# An antibody Fv against 4-carboxymuconolactone decarboxylase

The surface that this antibody covers on 4-carboxymuconolactone decarboxylase is mostly helical. It includes a hydrophobic patch near the N-terminus, a central stretch rich in histidine and arginine, and the C-terminal tail. All structures and changes in binding described here are computational predictions, not laboratory measurements.

Target sequence: MIEYPENYLTFQEMFPELIQAHEHAGTLARNVGPIDVKTGHLIQLAACVALRSEGGAHSHARRAIAAGASSEEIYHMIALLVDTVGFSTAAAAFSWMNDIIGTNL

Starting Fv: VH: DVQLVESGGGLVQPGGSRKLSCAASGFDFREHAMHWVRQAPEKGLEWVAYINTASTQIYYADTVKGRFTISRDNPKNTLFLQMTSLRSEDTAMYYCARMYDHDFIDLYYVDVWGAGTTVTVSS VL: DIQLTQSPASLAVSLGQRVTISCRASESVRRFGLNYLQWYQQKPGQPPKLLIYAASHLQSGVPARFSGSGSGTDFSLNIHPVEEDDIAMYFCQQTLQLPLTFGGGTKLEIK

Predicted complex (target, then binder):
């Protein structure tokens, strides 16, 4: 059985220029306005939580931390989402953030 | 298109100091964590240091901890390695290396290496 | 630290033959359904070049005669058919955790 991360990579290999353009658009979007890089990744992280995208949530959380977010800010983001996306979704996000907080990569 | 160019190497005596630079072009330097990796003559590769995009997470190999300092100037697209208390075993080709991060899965790896700059520590 | 052991240390093969290079990790480099294991090619006088990421995925621009396989602790790089341009040092690398570690390298020559 092929898991979602491997399917994503297979799709990228089939259509590399499309995925490259898509990721370039994400970089541009983070830089076209006044929202700083840290906050931009926290916003994208919250969107991934709402969509139940574990891989996207991991990636944006790690990059938010790389841009200066603290673990307290990550957990506060989850708390903000409880009323918006429901406790079950917030609890899943809490588990996903625990996967990456405290690692050195 | 993507390019990393190191400079600042050369011959230095033991106990001396050197600052290496790495000029980045063809990509958004602010979006990438960076590494220094070295290769001693006729030997393998050794990771040296890591710096994240905001300079808030910095890590060193035990072999250089306390002697080397990694830093970056994002407005100038430049990565640095300040080396002090140099020893003969620090003789190597020093590479800067870009970390690539995927948007939709939690996957990261070094995807681009610079051409390298040689530091030779000799009495 | 995660140690990577490559074998063989060197080999010489005829053009058109198959090469298999092994990389064994001292502990698993698999997490979140992915293997954090890369293969690099280093031609004489050049910096390393990424060939394979996540154990089995070809970097853009790398010829299809390169392939990677394996999971967890045991990985292989396969080259078939070997061409003259493939004379190089090959090494594996893990990015699951710091320190980043590399295999000792495998020198490929054409006889």
């Amino acid at each position: 059985m092929i898991e979602y991360p491997e399917n994503y990579l297979t799709f990228q290999e089939m259509f590399p220029e499309l995925i490259q353009a898509h990721e370039h658009a994400g970089t541009l979007a983070r830089n076209v306005g006044p929202i700083d890089v840290k906050t931009g990744h926290l916003i994208q992280l919250a969107a991934c939580v709402a969509l139940r995208s574990e891989g996207g949530a991991h990636s944006h959380a790690r990059r938010a931390i790389a841009a200066g977010a603290s673990s307290e800010e990550i957990y506060h983001m989850i708390a903000l989402l409880v009323d918006t996306v429901g406790f079950s979704t917030a609890a899943a996000a809490f588990s996903w953030m625990n996967d990456i907080i405290g690692t050195n990569l | 298109d993507v390019q990393l160019v190191e400079s600042g190497g050369g011959l230095v005596q033991p106990g001396g100091s050197r600052k290496l630079s790495c000029a980045a072009s063809g990509f958004d330097f602010r979006e990438h964590a960076m590494h220094w990796v070295r290769q001693a003559p006729e030997k393998g590769l050794e990771w040296v240091a890591y710096i994240n995009t905001a300079s808030t997470q910095i890590y060193y190999a035990d072999t250089v901890k306390g002697r080397f300092t990694i830093s970056r100037d994002n407005p100038k697209n430049t990565l640095f390695l300040q080396m002090t208390s140099l020893r003969s075993e620090d003789t190597a080709m020093y590479y800067c290396a870009r970390m690539y991060d995927h948007d939709f899965i939690d996957l990261y790896y070094v995807d681009v290496w610079g051409a390298g700059t040689t530091v030779t520590v000799s009495s | 630290d995660i140690q990577l052991t490559q074998s063989p240390a060197s080999l010489a093969v005829s053009l058109g033959q198959r090469v298999t290079i092994s990389c064994r990790a001292s502990e698993s480099v698999r997490r979140f359904g992915l293997n954090y294991l890369q293969w690099y090619q280093q031609k004489p006088g050049q910096p390393p070049k990424l060939l394979i990421y996540a154990a089995s995925h070809l970097q853009s621009g790398v010829p299809a005669r390169f392939s990677g396989s394996g999971s967890g602790t045991d990985f292989s790089l396969n080259i078939h058919p070997v061409e003259e341009d493939d004379i190089a040092m090959y090494f594996c690398q893990q990015t699951l955790q710091l320190p980043l570690t590399f295999g000792g390298g495998t020198k490929l020559e054409i006889k």

Antibody residues carry the prefix H: or L: for the heavy or light chain and are numbered sequentially along each. Unprefixed residues belong to the target.

In the starting model, CDR-H3 spans the centre of the site, from Tyr8 and Leu9 to Arg62 and Arg63. CDR-H1 faces Arg30 and Asn31, CDR-H2 meets Ala66, and the light chain reaches both ends of the target chain. Each step is compared with the baseline, the best design so far.

## The CDR-H3 flank and the CDR1 loops

Step 1, H:p.Leu107Asp, is predicted to be harmless. The leucine in CDR-H3 rests against Leu9, which aspartate only grazes. Nearby loop residues gain hydrogen bonds to His58, His60 and Arg63, perhaps offsetting the lost hydrophobic contact. The baseline is unchanged.

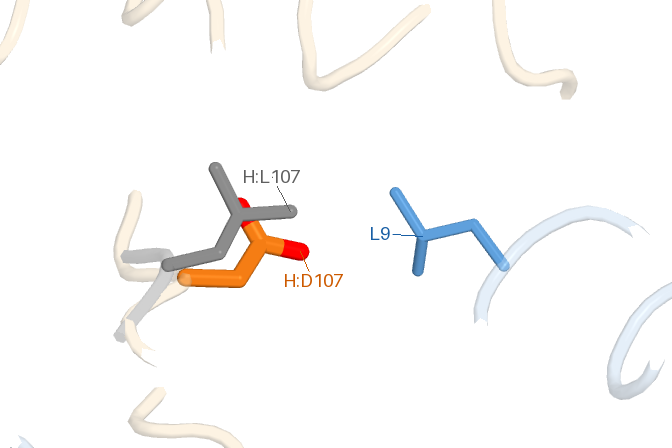
H:p.Leu107Asp beside Leu9, with the old side chain in gray, the new one in orange and target residues in blue. Dashes in these pictures mark polar contacts in a single prediction; the text counts only contacts that most of the models share.

Step 2 combines H:p.Asp28Thr, L:p.Gly33Asp and L:p.Thr95Ser, and the set is predicted to be helpful. In CDR-L1, L:Asp33 lies against Pro5, whereas glycine only skims Glu3 and Glu6. In CDR-H1, H:Thr28 gives up the aspartate's hydrogen bond to Asn31, but H:Glu31 gains one. L:Ser95 stays marginal to Leu105. No edit can be credited alone, and all three enter the baseline.

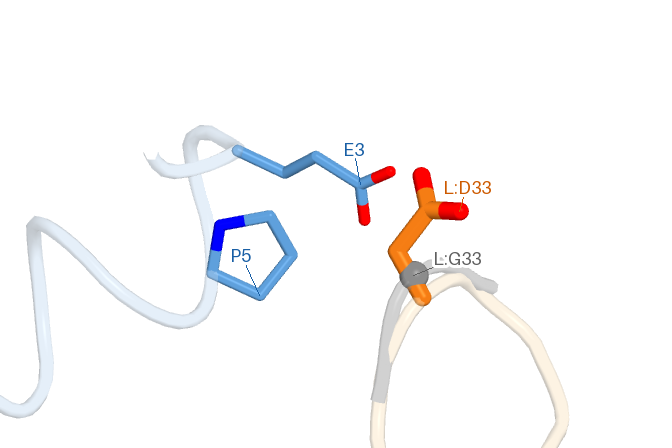
L:p.Gly33Asp with Glu3 and Pro5.

For step 3, H:p.Arg30Glu, the prediction is neutral. This CDR-H1 arginine hydrogen-bonds to Asn31, while glutamate makes only glancing contact. Tolerance of a charge reversal suggests that the position contributes little. The edit is not kept.

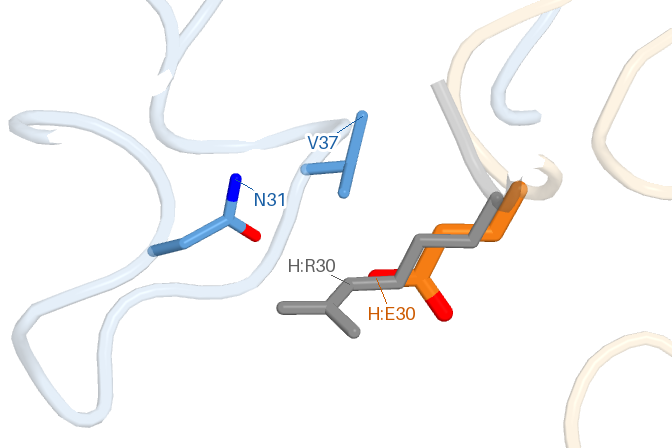
H:p.Arg30Glu with Asn31 and Val37.

## CDR-H3 and the surrounding loops

Step 4 introduces H:p.Asp103Gly, which is predicted to be harmful. The aspartate forms a salt bridge with Arg63 and sits against Glu23, bonding to it through the backbone. Glycine offers only a backbone hydrogen bond to Arg63. Relief of the like-charge approach to Glu23 apparently does not repay the lost contacts, and glycine may also loosen the loop. H:Asp103 stays.

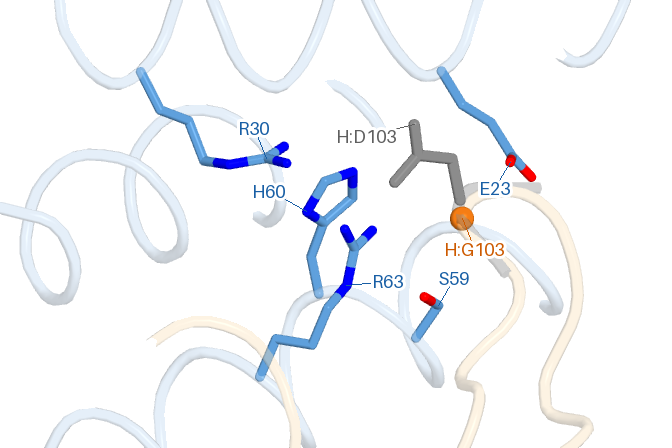
H:p.Asp103Gly with Glu23, Arg30, Ser59, His60 and Arg63.

Removing a CDR-H3 hydroxyl in step 5, H:p.Tyr108Phe, is predicted to be harmless. Either ring lies against Arg62 and Leu105, so the ring seems to supply what matters. The baseline retains tyrosine.

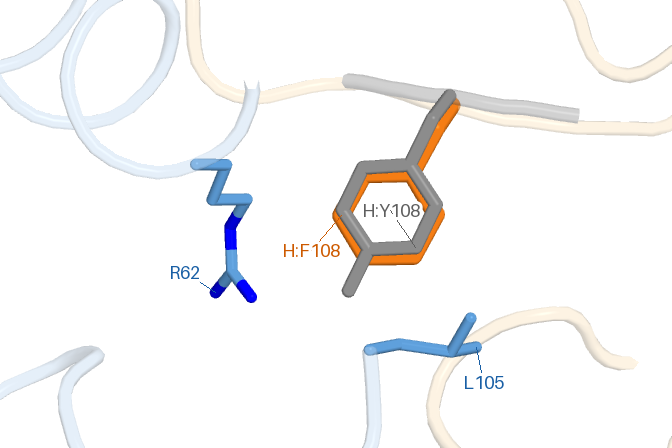
H:p.Tyr108Phe with Arg62 and Leu105.

Step 6 joins H:p.Asp103His, H:p.Ile105Phe and L:p.Leu98Tyr, a combination predicted to be very harmful. In the baseline, H:Asp103 pairs with Arg63, H:Ile105 fits against Pro5, Tyr8 and Leu9, and L:Leu98 holds Asn104 and Leu105. The variant has no reliable modelled placement, so its contacts cannot be read. Lost charge or added bulk could be responsible, and the set is discarded.

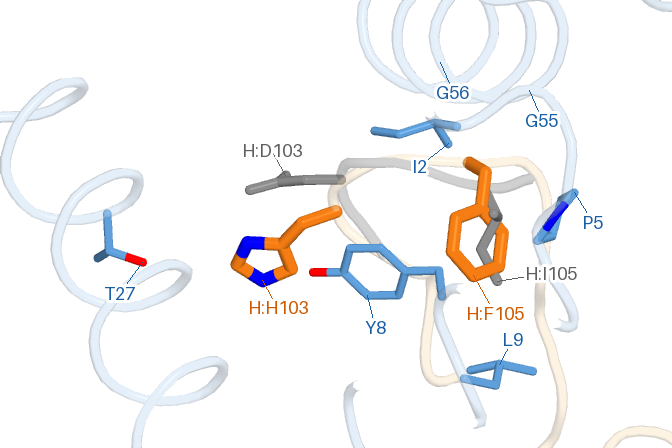
H:p.Ile105Phe and H:p.Asp103His with nearby residues, including Pro5, Tyr8, Leu9 and Thr27.

In step 7, the framework edit L:p.Tyr53Phe makes no appreciable predicted difference. Phenylalanine preserves the contact with Leu9 but cannot hydrogen-bond to Gln12, a bond that therefore appears dispensable. The baseline stands.

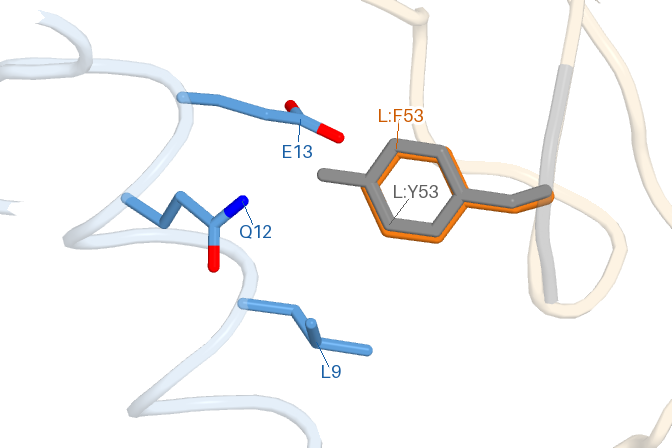
L:p.Tyr53Phe with Leu9, Gln12 and Glu13.

Together, H:p.Phe104Ala, L:p.Phe32Thr and L:p.Ala54Met in step 8 are predicted to be strongly harmful. H:Phe104 sits against Tyr8 and His22; alanine loses His22, although its backbone bonds to Gly56. L:Phe32 covers His58, Asp99 and Ile100, whereas threonine meets Pro5 instead. L:Met54 merely brushes Glu6, as alanine does Leu9. Hydrogen bonds to Asn31, Ala66 and Ala67 also disappear. Removing two aromatic rings is a plausible but unisolated cause, and none of the edits is kept.

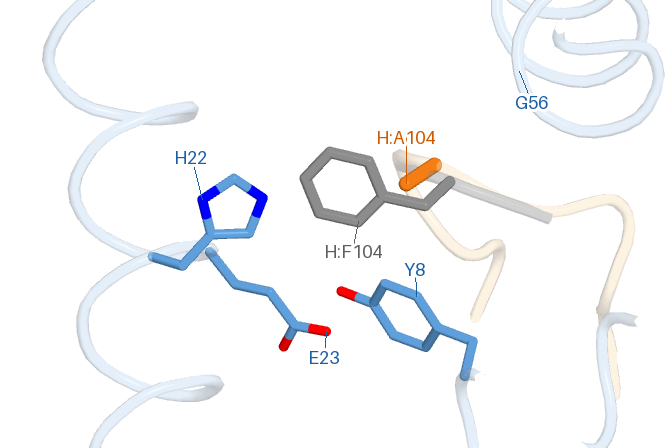
H:p.Phe104Ala with Tyr8, His22, Glu23 and Gly56.

Step 9 brings H:p.Glu31Tyr, H:p.Asn52Ser and H:p.Asp106Pro, with a severely harmful predicted effect. The original residues provide, respectively, a salt bridge to Arg30, a hydrogen bond to the Ala66 backbone and a salt bridge to Arg62. No trustworthy complex emerges for the variant. Both acidic partners for those arginines are gone and proline may distort CDR-H3, but these effects cannot be separated. The set is dropped.

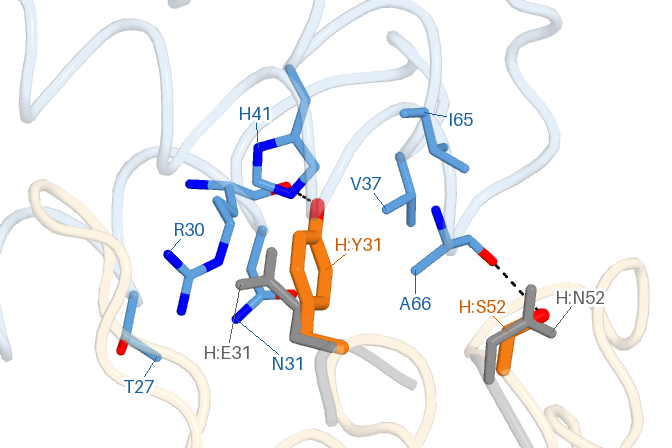
H:p.Glu31Tyr and H:p.Asn52Ser with nearby residues, including Arg30, Asn31, Ile65 and Ala66.

## The light-chain contacts and CDR-H3

Step 10 takes L:p.Leu98Tyr alone, and it is predicted to be harmful. The CDR-L3 leucine nestles against Asn104 and Leu105, with a backbone hydrogen bond to Asn104. Tyrosine makes no lasting contact, and H:Tyr50, H:Tyr59 and H:Tyr108 also lose their contacts with this tail. The larger ring probably displaces it, which may explain part of step 6. Leucine remains.

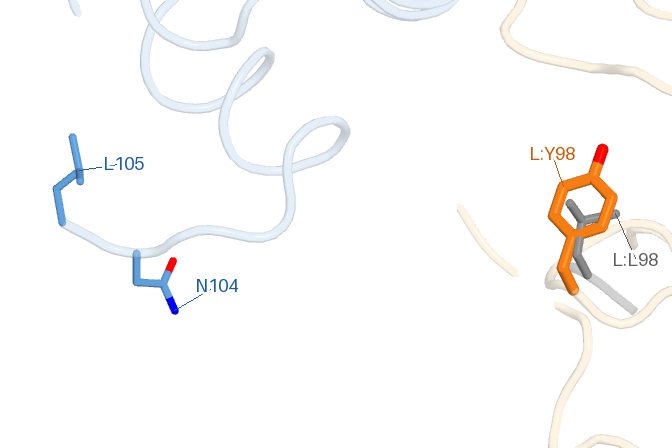
L:p.Leu98Tyr with Asn104 and Leu105.

A large harmful effect is predicted for step 11, comprising H:p.Asp106Gln, L:p.His57Asn and L:p.Leu98Trp. In the baseline, H:Asp106 contacts His58 and pairs with Arg62, while L:His57 in CDR-L2 hydrogen-bonds to Glu6 and Glu13. The variant's placement is too uncertain to interpret. Glutamine cannot form the salt bridge, and tryptophan may disturb the tail as tyrosine appears to, but blame cannot be apportioned. All three are set aside.

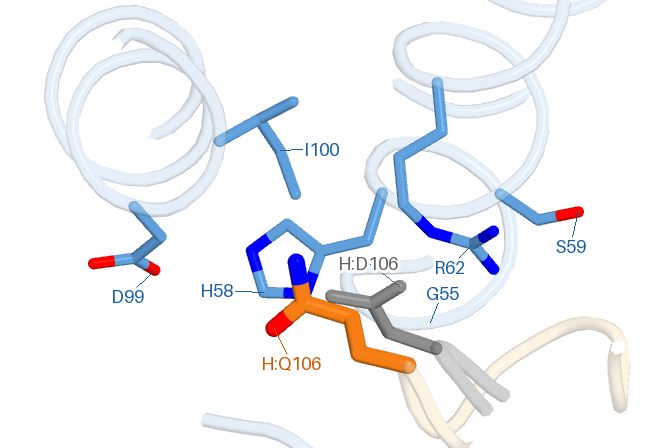
H:p.Asp106Gln with nearby residues, including His58, Arg62 and Asp99.

H:p.Asp101Leu, in step 12, is predicted to be harmless. This CDR-H3 aspartate lies against Arg63 without a salt bridge, and leucine contacts both Arg62 and Arg63, plausibly along their aliphatic stems. CDR-H2 meanwhile gains a bond to Ile65 and loses contacts with Ala66 and Ala67. Charge seems unnecessary here, but the edit brings no net gain and is not adopted.

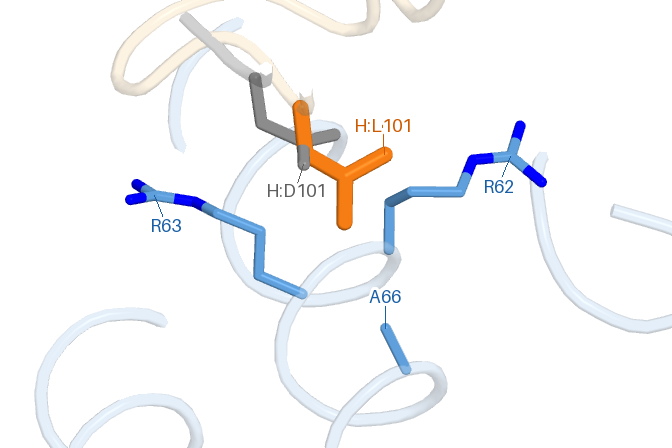
H:p.Asp101Leu with Arg62, Arg63 and Ala66.

With L:p.Phe32Glu in step 13, the predicted effect is harmful. Glutamate hydrogen-bonds to His58, but it replaces a ring covering His58, Asp99 and Ile100 with a negative charge close to Glu54 and Asp99. The bonds from L:Arg31 to Asp99 and from L:Leu98 to Asn104 also vanish. Lost packing, compounded by repulsion, is the likely reason. Phenylalanine is retained.

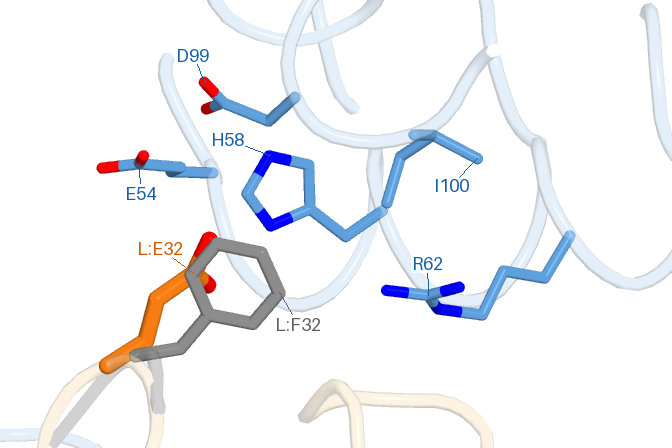
L:p.Phe32Glu with Glu54, His58, Arg62, Asp99 and Ile100.

Step 14 groups H:p.Tyr100Glu, H:p.Ile105Tyr and L:p.Phe32Ile, which are jointly predicted to be harmful. H:Glu100 loses the tyrosine's hydrogen bond to Glu23 and finds no stable partner. H:Tyr105 keeps the contacts with Pro5, Tyr8 and Leu9 and adds a bond to Gln12. L:Ile32 scarcely reaches His58, and the same light-chain bonds disappear as in step 13. That recurrence suggests the L:Phe32 ring supports this region, although its share of the harm is unknown. The baseline is unchanged.

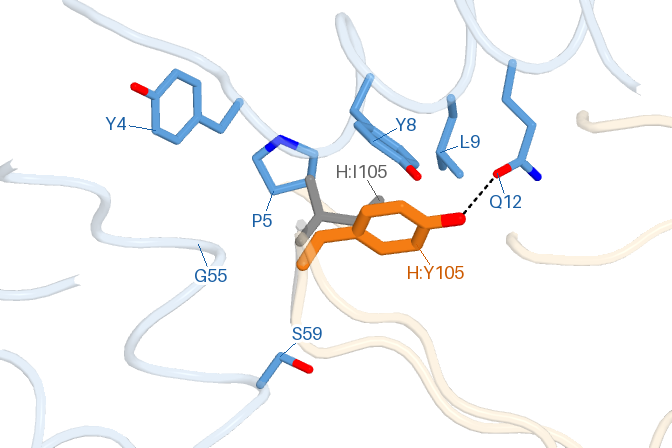
H:p.Ile105Tyr with nearby residues, including Pro5, Tyr8, Leu9 and Gln12.

Step 15, H:p.Phe104Tyr, comes out neutral in the prediction. The ring still meets Tyr8 and His22, and new hydrogen bonds form to His22 and the Gly56 backbone. There seems to be room for a hydroxyl, but the extra bonds yield no net benefit, and H:Phe104 stays.

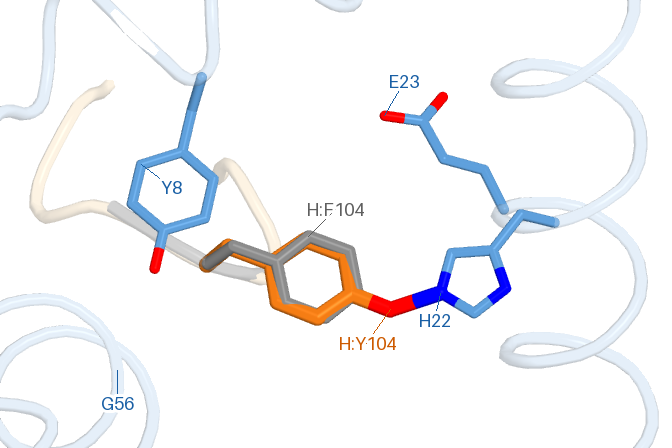
H:p.Phe104Tyr with Tyr8, His22, Glu23 and Gly56.

## The heavy-chain edge near Ala66 and Leu105

In step 16, H:p.Ala33Ser is predicted to be helpful. The CDR-H1 alanine has no consistent target contact, and serine just reaches Ala66. Elsewhere, H:Ile105 gains contact with Tyr4. These small differences do not clearly explain the improvement. The edit joins the baseline.

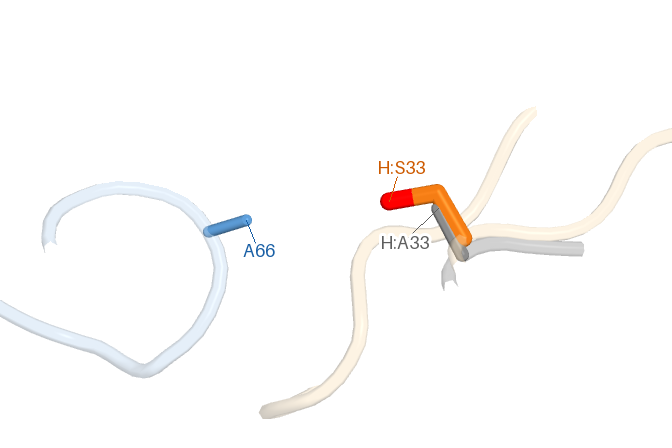
H:p.Ala33Ser with Ala66.

Step 17 makes H:p.Asn52Ser by itself, and the predicted effect is helpful. Like asparagine, serine touches Ala66 and hydrogen-bonds to its backbone. H:Thr56 now meets Gly68 and H:Glu31 meets Thr27, while H:Asp103 eases off Glu23 and the Tyr4 contact lapses. The shorter side chain may let CDR-H2 settle closer to the helix end. This edit is thus an unlikely cause of the harm in step 9, although that baseline lacked H:Ser33. It is carried forward.

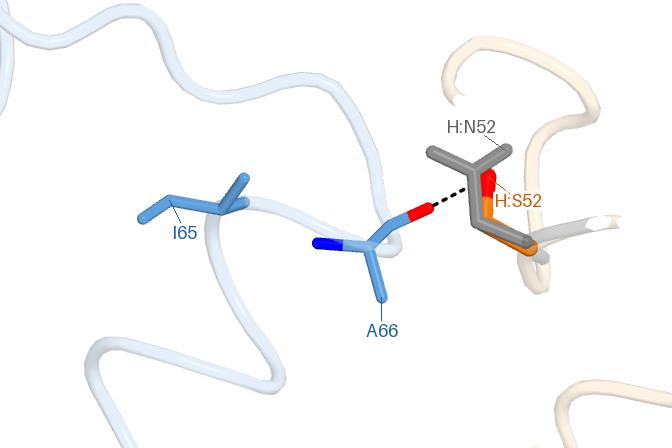
H:p.Asn52Ser with Ile65 and Ala66.

The edit in step 18, H:p.Met99Gln, is predicted to be harmless. Methionine at the base of CDR-H3 lies against Leu105, which the more polar glutamine hardly reaches. L:Phe32 loses Ile100, but new heavy-chain contacts with Tyr4, Arg62 and Ile65 may compensate. Methionine is kept.

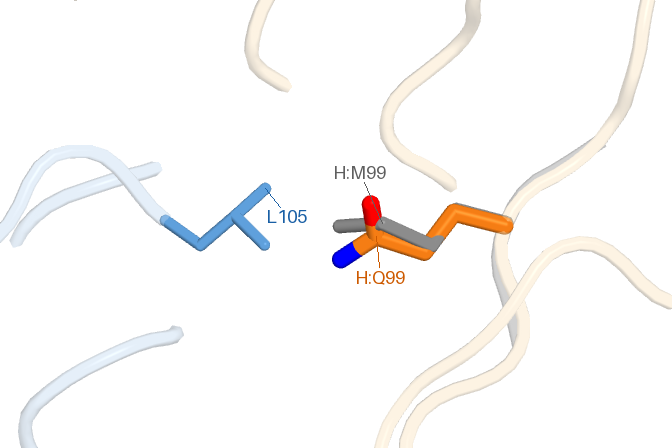
H:p.Met99Gln with Leu105.

## The assembled interface

The best design overall is the baseline from step 17, carrying H:p.Asp28Thr, H:p.Ala33Ser, H:p.Asn52Ser, L:p.Gly33Asp and L:p.Thr95Ser. Its interface is modelled with confidence and is predicted to be much better than that of the starting Fv.

Final Fv: VH: DVQLVESGGGLVQPGGSRKLSCAASGFTFREHSMHWVRQAPEKGLEWVAYISTASTQIYYADTVKGRFTISRDNPKNTLFLQMTSLRSEDTAMYYCARMYDHDFIDLYYVDVWGAGTTVTVSS VL: DIQLTQSPASLAVSLGQRVTISCRASESVRRFDLNYLQWYQQKPGQPPKLLIYAASHLQSGVPARFSGSGSGTDFSLNIHPVEEDDIAMYFCQQSLQLPLTFGGGTKLEIK

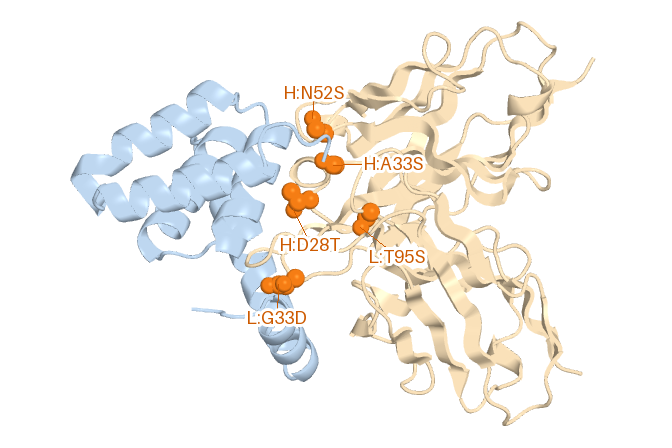
The whole final complex, with the target in pale blue, the binder in pale orange and side chains that differ from the start as orange spheres.

## What the target wants from a binder

The predictions favor an aspartate at H:103 facing Arg63, a phenylalanine at L:32 covering His58, Asp99 and Ile100, and a leucine at L:98 against Asn104 and Leu105. Single edits support each of these. They also favor keeping a ring at H:104 against Tyr8 and His22, a hydrophobic side chain at H:105, and acids at H:31 and H:106 opposite Arg30 and Arg62, though that evidence rests on modelled contacts and combined edits.

The predicted gains come from modest changes around this core. Small hydroxyl side chains at H:33 and H:52 suit the surface near Ala66, while H:Thr28, L:Asp33 and L:Ser95 are supported only as a group. The edits at H:30, H:99, H:101 and H:107 are tolerated, as is exchanging tyrosine and phenylalanine at H:104, H:108 or L:53.

The predictions argue against bulky aromatics at L:98, an acid at L:32 beside Glu54 and Asp99, and removing the acidic partners of the target's arginines. An extra hydrogen bond does not by itself ensure a better predicted interface.